# Shaping a nanobody against phosphopantetheine adenylyltransferase

The starting design is a nanobody whose CDR3 loop reaches into a pocket of phosphopantetheine adenylyltransferase, while CDR2 rests against a helix.

Target: MNLNNRMAVCPGSYDPVTNGHLDVIGRAAAIFDEVVVGVVNLPIRKGKTLFTAEERIGFIERATEHLGNVRAEAFSNLLVDFAQDLGAKSIVKGLRAISDFEYELEMHQLNRRQAPDVESVYLMASPQYSFLSSSGVKELATFGGNIQDLVPDYVAARLKEELSR

Starting nanobody: QVQLVESGGGLVQPGGSLRLSCAASGITFSISWAGWYRQAPGKQRELVARSYTPDITIYADSVKGRFTISRDNDKSTVYLQMNSLKPEDTAVYYCNIARTDMFTDILSESWGQGTQVTVSS

This is the structural model for those sequences.
């Protein structure tokens, strides 16, 4: 394997991207020479996404344009295969708490069986985002909760537009 | 592995109150989302309230101002205080505990067995 140890993949559904995601992506961009934000494009797995893969990529690209070393790309294959296809050595994810690590350790061991040369790298999430996920943001928006500090402003506007349809 | 034990349901007259409890075991409760759903006969299960943290909660419009969700992380228990009950609140109420991940979103959900709430004269 000629994997690039200076390249990382930050995978997720990003439906939509949140400030918690962007915090982790930004910290990965400070550590690695290149970060590819891998946007999962498997609509059947969890039902339909709120935003298309192209919309989700657009949100990420706009939010990360200041970083210079971040790009977004959709994928529909196994994560480790996607990382190998890019030549990336590392998959980077955020952790909120020690209990998340037990789940992530199991997933890491499964990934190593498929691609032993691809490493998992975990960054501790900022405390203010410890509860945060895309489903939580969507649920808050649906029920009239405040999302202004949880996603970029243009994402908040798009969420309100989509959820009013 | 994860066990949810609901209690507090019953028969009550309109305008009455009930307090539902759901005790969780086999999960790290303090970082889990905890919620209450309900399902009336022939209807889809609907979210009633959710607690993301002790301070961040949501409610269905039909119960705002009447129901209060709360949690006690030391006892791994989520509560639903139901006041000013109406016949329309009659349903089986289900406790829901969700583990989440920032990137995968919801990792797993666990559901209680349900507790019947009946509001009638």
């Amino acid at each position: 394997m000629n994997l690039n140890n200076r390249m990382a993949v930050c995978p997720g559904s990003y439906d939509p991207v949140t400030n918690g995601h962007l915090d982790v992506i930004g910290r990965a961009a400070a550590i690695f020479d290149e970060v590819v934000v891998g946007v999962v494009n498997l609509p059947i797995r969890k039902g339909k996404t709120l935003f298309t893969a192209e919309e989700r990529i657009g949100f990420i690209e706009r939010a990360t344009e200041h970083l210079g070393n971040v790009r977004a790309e959709a994928f529909s294959n196994l994560l480790v295969d996607f990382a190998q296809d890019l030549g990336a050595k590392s998959i980077v994810k955020g952790l909120r708490a020690i209990s998340d690590f037990e789940y992530e350790l199991e997933m890491h061991q499964l990934n190593r069986r498929q691609a032993p040369d691809v490493e998992s790298v975990y960054l501790m999430a900022s405390p203010q985002y410890s509860f945060l996920s895309s489903s939580g943001v969507k649920e808050l928006a649906t029920f009239g909760g405040n999302i202004q500090d949880l996603v970029p402003d243009y994402v908040a506007a798009r969420l309100k537009e989509e959820l009013s349809r | 592995q994860v066990q949810l034990v609901e209690s507090g349901g019953g028969l009550v007259q309109p305008g009455g109150s009930l307090r539902l409890s759901c005790a969780a075991s086999g999960i790290t409760f303090s970082i889990s989302w905890a919620g209450w759903y309900r399902q009336a006969p022939g209807k889809q299960r609907e979210l009633v309230a959710r607690s993301y943290t002790p301070d961040i909660t949501i409610y269905a419009d039909s119960v705002k101002g009447r129901f209060t969700i709360s949690r006690d992380n030391d006892k791994s228990t989520v509560y639903l205080q139901m006041n000013s009950l109406k016949p329309e609140d009659t349903a089986v109420y289900y406790c829901n505990i969700a583990r989440t991940d920032m990137f995968t979103d919801i990792l797993s959900e666990s559901w209680g067995q349900g507790t019947q709430v009946t509001v009638s004269s």

All structures and outcomes here are computed, and none is confirmed by experiment. Numbering runs sequentially along each chain. Mutations are always in the nanobody, and each variant is compared with the template, the best design so far.

## 1. Positions 33 and 99

Trp33 lies against target Ser133, Ser135 and Gly136 and hydrogen-bonds to Phe131's backbone; Arg99 bonds to target Ser99's backbone. With isoleucine in place of Trp33 and serine in place of Arg99, is the nanobody predicted to become less sticky?

Result: Yes, less sticky in the model. Both bonds disappear and the pose shifts, probably because the smaller side chains fall short.

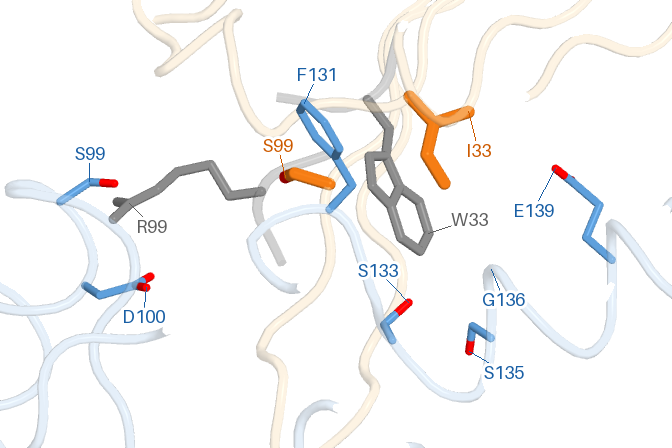
Ile33 and Ser99 near target Ser99, Phe131 and Gly136, with old side chains gray, new ones orange and target residues blue. The close-ups each come from a single predicted structure, whose polar contacts are dashed; only those that persist from model to model count as bonds in the text.

## 2. Positions 31 and 104

Ile31 touches target Ala97; Thr104 has no lasting contact. Would arginine in place of Ile31 and asparagine in place of Thr104 give better or worse predicted binding?

Result: Far worse, with no reliable pose. A positive charge near target Arg96 may be unwelcome.

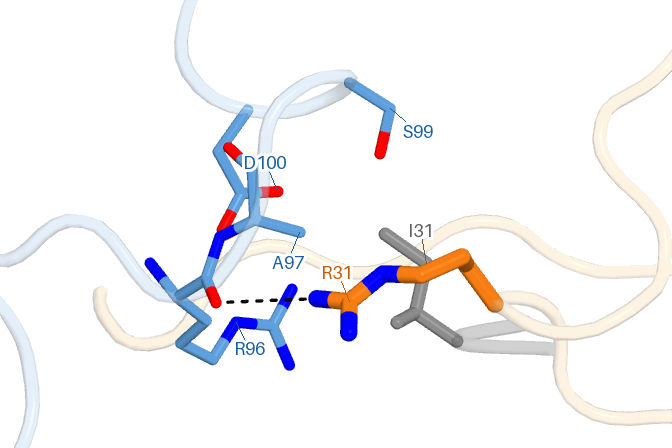
Arg31 near target Arg96 and Ala97.

## 3. Positions 103 and 107

Phe103 sits among target Tyr14, His21, Val24, Lys93 and Gly94; Leu107 touches the target's Tyr103. Is predicted binding gained or reduced with tyrosine in place of Phe103 and valine in place of Leu107?

Result: Gained, and this becomes the template. The new tyrosine hydrogen-bonds to target Gly94's backbone and pairs backbones with Ser13, while Val107 only grazes Ser135. The hydroxyl plausibly anchors the ring.

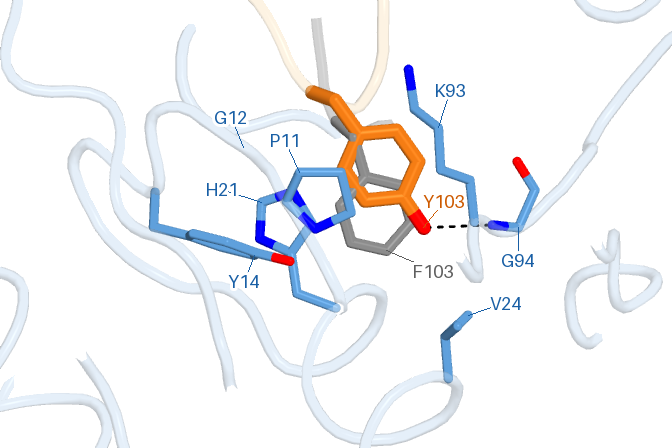
Nanobody Tyr103 among target His21, Lys93 and Gly94.

## 4. Positions 53 and 58

Thr53 touches target Phe131; Ile58 covers target Glu139, Leu140 and Phe143. What is the predicted effect of alanine in place of Thr53 and serine in place of Ile58?

Result: Strongly unfavourable, leaving no dependable pose. Smaller side chains probably cover this greasy patch poorly.

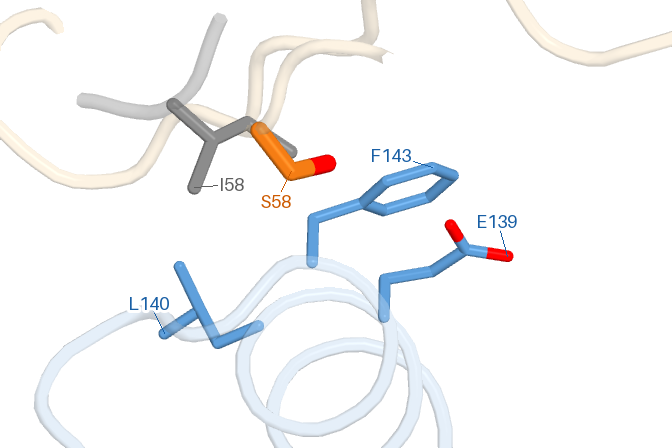
Ser58 near target Glu139, Leu140 and Phe143.

## 5. Positions 59 and 99

Tyr59 brushes target Phe143; Arg99 hydrogen-bonds to target Ser99. Do phenylalanine in place of Tyr59 and asparagine in place of Arg99 hurt predicted binding?

Result: No, it is essentially unchanged, and the template stays. Phe59 still brushes Phe143 and Asn99 loses contact, so the arginine's bond seems dispensable.

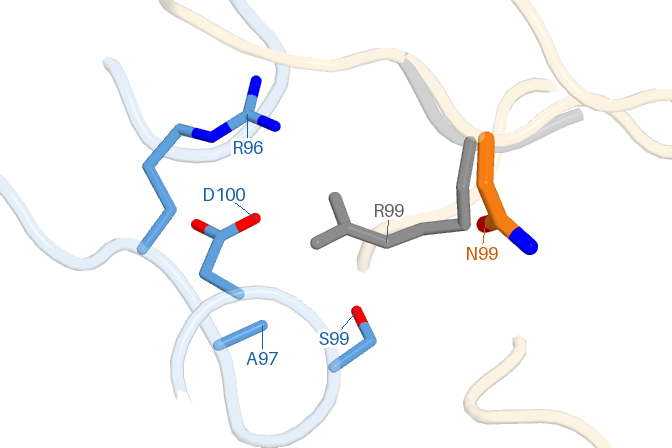
Asn99 near target Arg96, Ser99 and Asp100.

## 6. Positions 32 and 59

Ser32 has no stable contact; Tyr59 grazes target Phe143. With tyrosine in place of Ser32 and lysine in place of Tyr59, does modelled stickiness fall?

Result: No, it rises, and both mutations are kept. The contacts are unchanged and do not explain why.

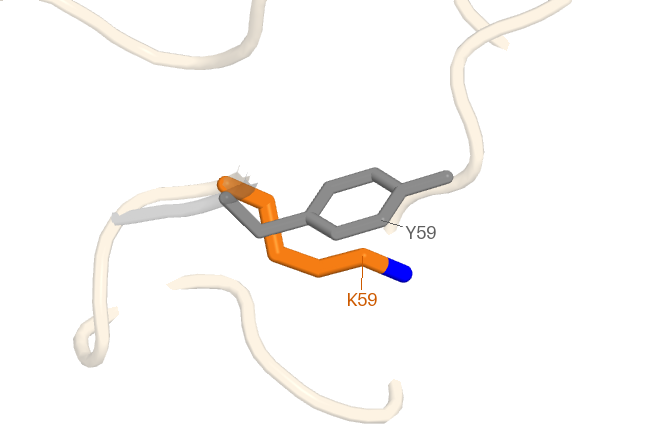
Lys59, with no target residue close enough to draw.

## 7. Positions 101 and 103

Asp101 sits near like-charged target Glu104; nanobody Tyr103 fills the pocket. Would isoleucine in place of Asp101 and histidine in place of Tyr103 be predicted to bind better or worse?

Result: Much worse. Ile101 meets target Asp100 and Tyr103. His103 still bonds to target Gly94 but loses Gly12, Ser13 and His21, suggesting that the bond alone is insufficient.

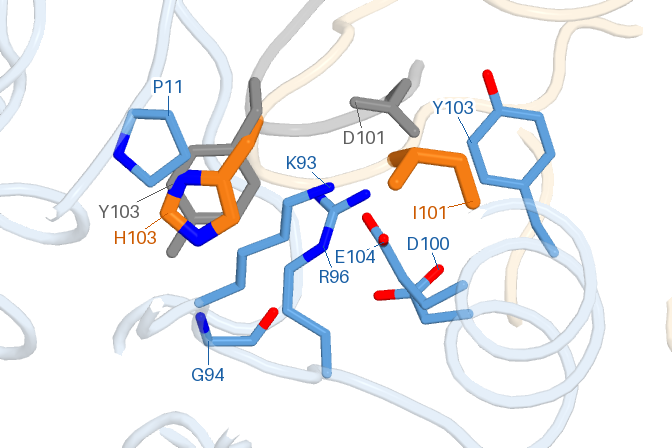
His103 and Ile101 near target Lys93, Gly94 and Asp100.

## 8. Positions 100 and 106

Thr100 hydrogen-bonds to target Arg96 and Ser133; Ile106 makes no consistent contact. Does predicted binding grow or shrink with serine in place of Thr100 and lysine in place of Ile106?

Result: It grows, giving a new template. Ser100 keeps both bonds and Lys106 stays free. Arg99 and Asp105 gain hydrogen bonds to target Ser130 and Ser135 respectively, so the loop may settle better.

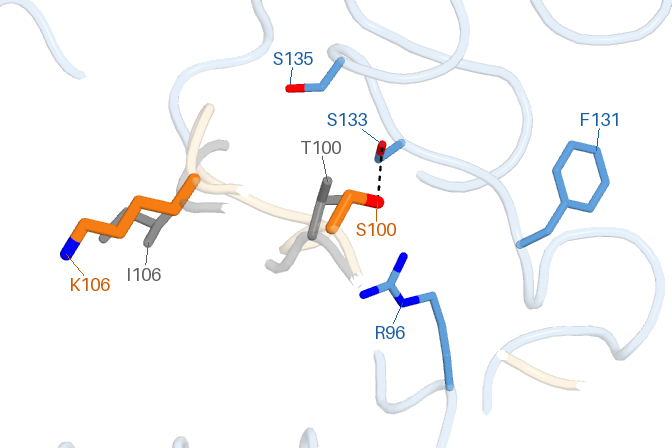
Ser100 and Lys106 with target Arg96, Ser133 and Ser135.

## 9. Positions 53 and 103

Thr53 touches target Phe131; nanobody Tyr103 bonds to target Gly94. How do serine in place of Thr53 and phenylalanine in place of Tyr103 affect computed binding?

Result: Unfavourably. Ser53 still touches Phe131 and Phe103 occupies the pocket, but the Gly94 bond is gone, a likely contributor.

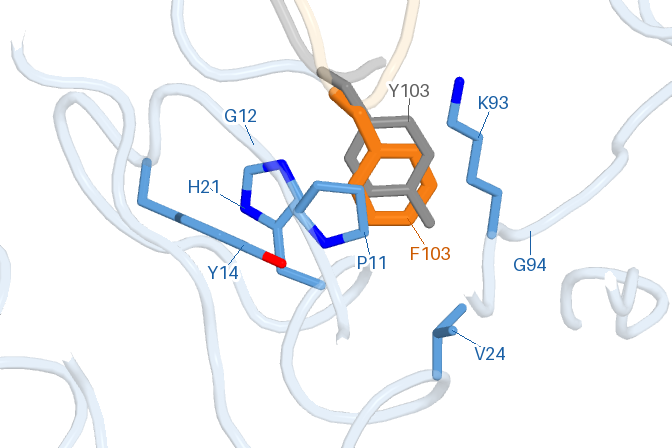
Phe103 among target His21, Lys93 and Gly94.

## 10. Positions 52 and 102

Tyr52 contacts target Phe131 and Leu140 and hydrogen-bonds to Glu139; Met102 lies against target His21 and Arg96. Do leucine in place of Tyr52 and asparagine in place of Met102 harm predicted binding?

Result: Yes, severely. Leu52 only skims the surface, and Asn102 bonds to His21 without nestling against it. Both probably sacrifice a close fit.

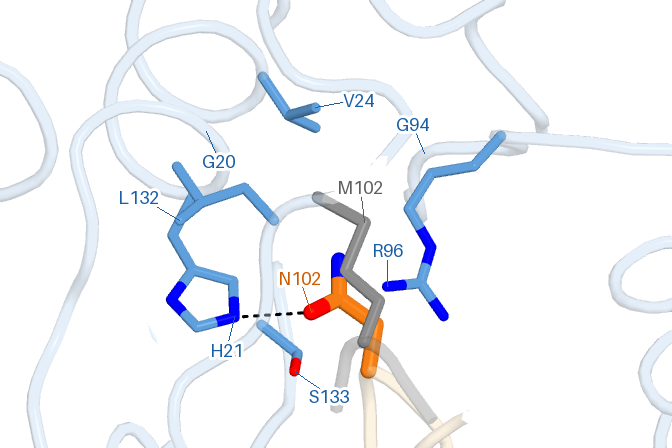
Asn102 near target His21 and Arg96.

## 11. Positions 52 and 103

Nanobody Tyr52 and Tyr103 hydrogen-bond to target Glu139 and Gly94 respectively. With histidine in place of Tyr52 and phenylalanine in place of Tyr103, is the nanobody expected to be less sticky?

Result: Yes, far less in the model. Phe103 lacks the Gly94 bond; His52 keeps the Glu139 bond but leaves Phe131. The drop exceeds variant 9's, hinting that position 52 needs more than a hydrogen bond.

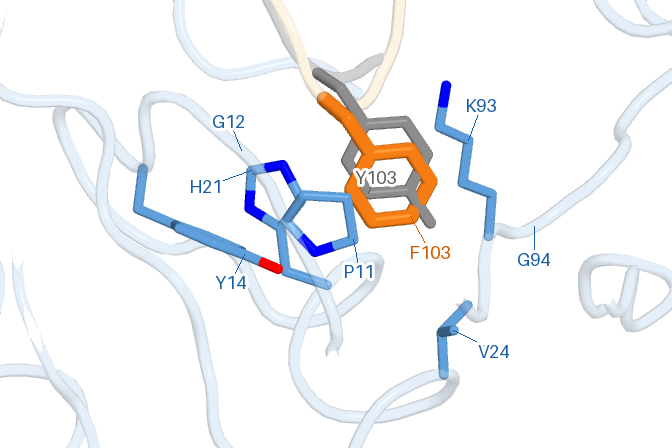
Phe103 near target His21, Val24 and Gly94.

## 12. Positions 99 and 102

Arg99 forms a salt bridge with target Asp100 and bonds to Ser130; Met102 rests on target His21 and Arg96. Would tyrosine in place of Arg99 and asparagine in place of Met102 make predicted binding better or worse?

Result: Far worse. Tyr99 offers only a hydrogen bond to Asp100, and Asn102 again loses the snug fit against His21. Since variant 5 tolerates losing Arg99, the methionine is the likelier loss.

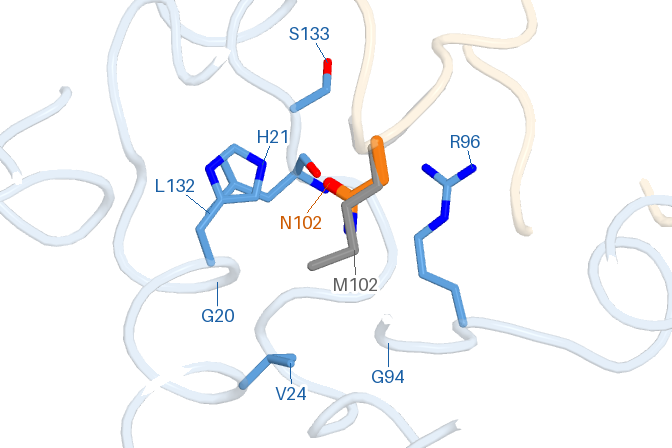
Asn102 beside target Gly20, His21 and Arg96.

## 13. Positions 52 and 103

Nanobody Tyr52 spans target Phe131, Glu139 and Leu140, while its Tyr103 occupies the pocket. Is modelled binding gained or reduced with arginine in place of Tyr52 and threonine in place of Tyr103?

Result: Greatly reduced, and no trustworthy pose emerges. Removing both rings probably loosens both patches.

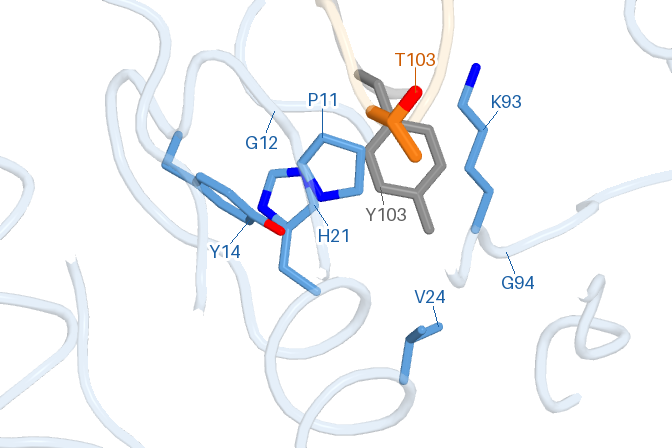
Thr103 near target Tyr14, His21 and Gly94.

## 14. Positions 33 and 103

Trp33 covers target Ser135 and Gly136 and bonds to Phe131; nanobody Tyr103 bonds to target Gly94. What effect is predicted for aspartate in place of Trp33 and phenylalanine in place of Tyr103?

Result: A very unfavourable one. Both bonds vanish, and Asp33 scarcely reaches Phe131. A short carboxylate can supply neither the indole's surface nor its hydrogen-bond donor.

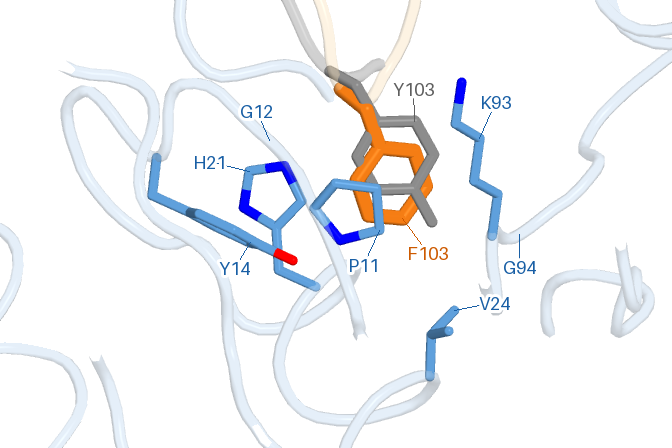
Phe103 with target Tyr14, Lys93 and Gly94.

## 15. Positions 52 and 105

Tyr52 bonds to target Glu139; Asp105 forms a salt bridge with target Lys138, though near like-charged Asp15. Do asparagine in place of Tyr52 and tyrosine in place of Asp105 hurt predicted binding?

Result: Yes, badly, with no convincing pose. The missing ring, the lost charge pair or crowding could each contribute.

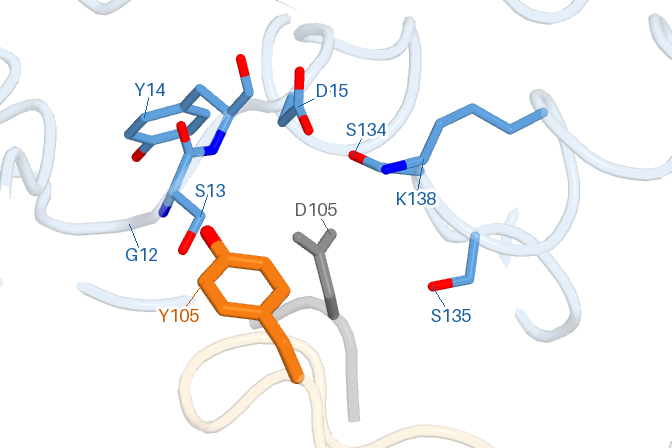
Tyr105, overlaid on the template's pose, near target Asp15, Ser135 and Lys138.

## 16. Positions 33 and 59

Trp33 bonds to target Phe131 and covers Ser135 and Gly136; Lys59 brushes target Phe143. With glutamine in place of Trp33 and phenylalanine in place of Lys59, does predicted stickiness drop?

Result: Yes, it drops. Phe59 remains peripheral, while Gln33 loses the bond and makes only glancing contact, again suggesting a need for the indole.

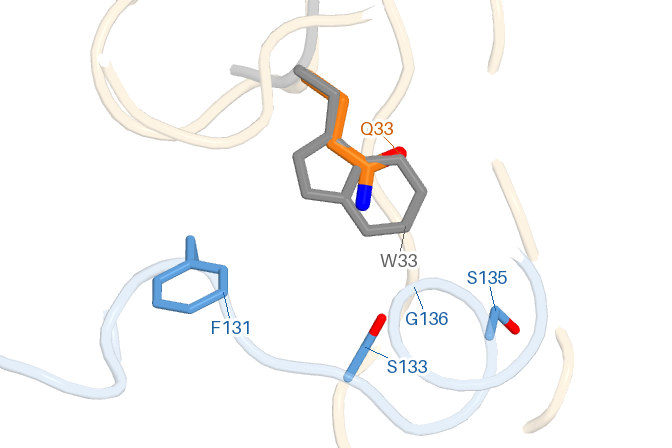
Gln33 near target Phe131, Ser133 and Gly136.

## 17. Positions 52 and 104

Tyr52 bonds to target Glu139 and touches Phe131 and Leu140; Thr104 grazes target Ser13. Would phenylalanine in place of Tyr52 and isoleucine in place of Thr104 be expected to bind better or worse?

Result: Worse in the model. Ile104 stays marginal, and Phe52 retains Leu140 but loses Phe131 and the Glu139 bond. The milder loss than with other replacements here suggests that both ring and hydroxyl help.

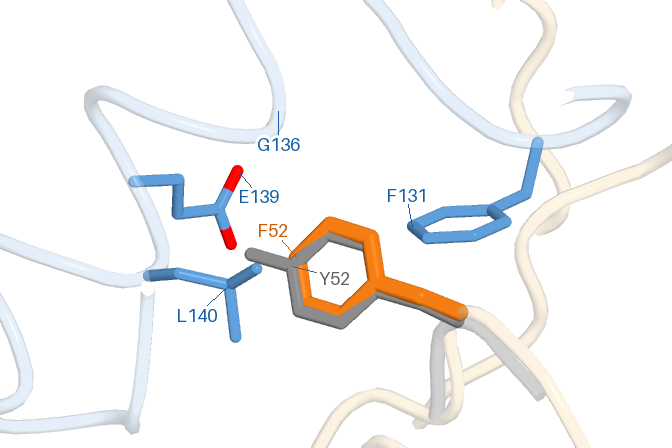
Phe52 near target Phe131, Glu139 and Leu140.

## 18. Positions 58 and 103

Ile58 covers target Glu139, Leu140 and Phe143; nanobody Tyr103 fills the pocket. Is predicted binding gained or reduced with tyrosine in place of Ile58 and glutamine in place of Tyr103?

Result: Sharply reduced. Tyr58 retains only Phe143, and Gln103 only target Ser13 and Lys93. Both seem to fit their sites poorly.

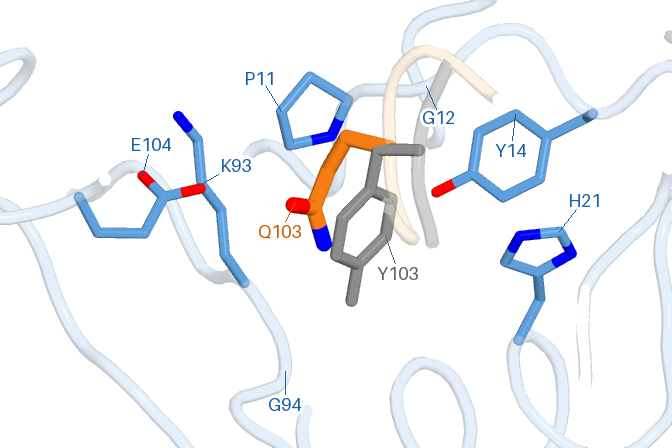
Gln103 near target His21, Lys93 and Gly94.

## What this target wants

The best design is variant 8, carrying Tyr32, Lys59, Ser100, Tyr103, Lys106 and Val107. It has a confident pose and is predicted to bind far better than the start.

Final nanobody: QVQLVESGGGLVQPGGSLRLSCAASGITFSIYWAGWYRQAPGKQRELVARSYTPDITIKADSVKGRFTISRDNDKSTVYLQMNSLKPEDTAVYYCNIARSDMYTDKVSESWGQGTQVTVSS

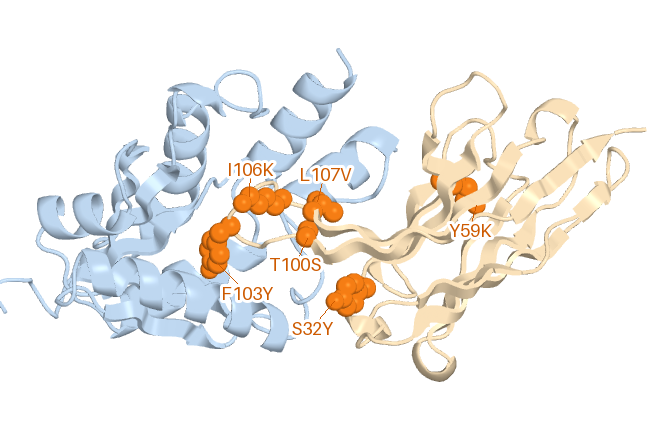
The final complex, target pale blue and nanobody pale orange, with changed side chains as orange spheres.

Because mutations come in pairs, individual roles are inferred. In CDR3, the predictions favor tyrosine at 103, filling the pocket and bonding to target Gly94; methionine at 102 against target His21; a small hydroxyl residue at 100 near target Ser133; and aspartate at 105 facing target Lys138.

Along the helix, they favor tryptophan at 33 bonding to target Phe131, tyrosine at 52 bonding to target Glu139, and isoleucine at 58 over target Leu140 and Phe143. Arg50, never varied, also pairs with target Glu139.

Positions 32, 59 and 106 barely meet the target and appear freer to change. The predictions argue against shrinking the aromatic anchors, removing their hydrogen-bond donors, or putting small polar residues at 58 and 102.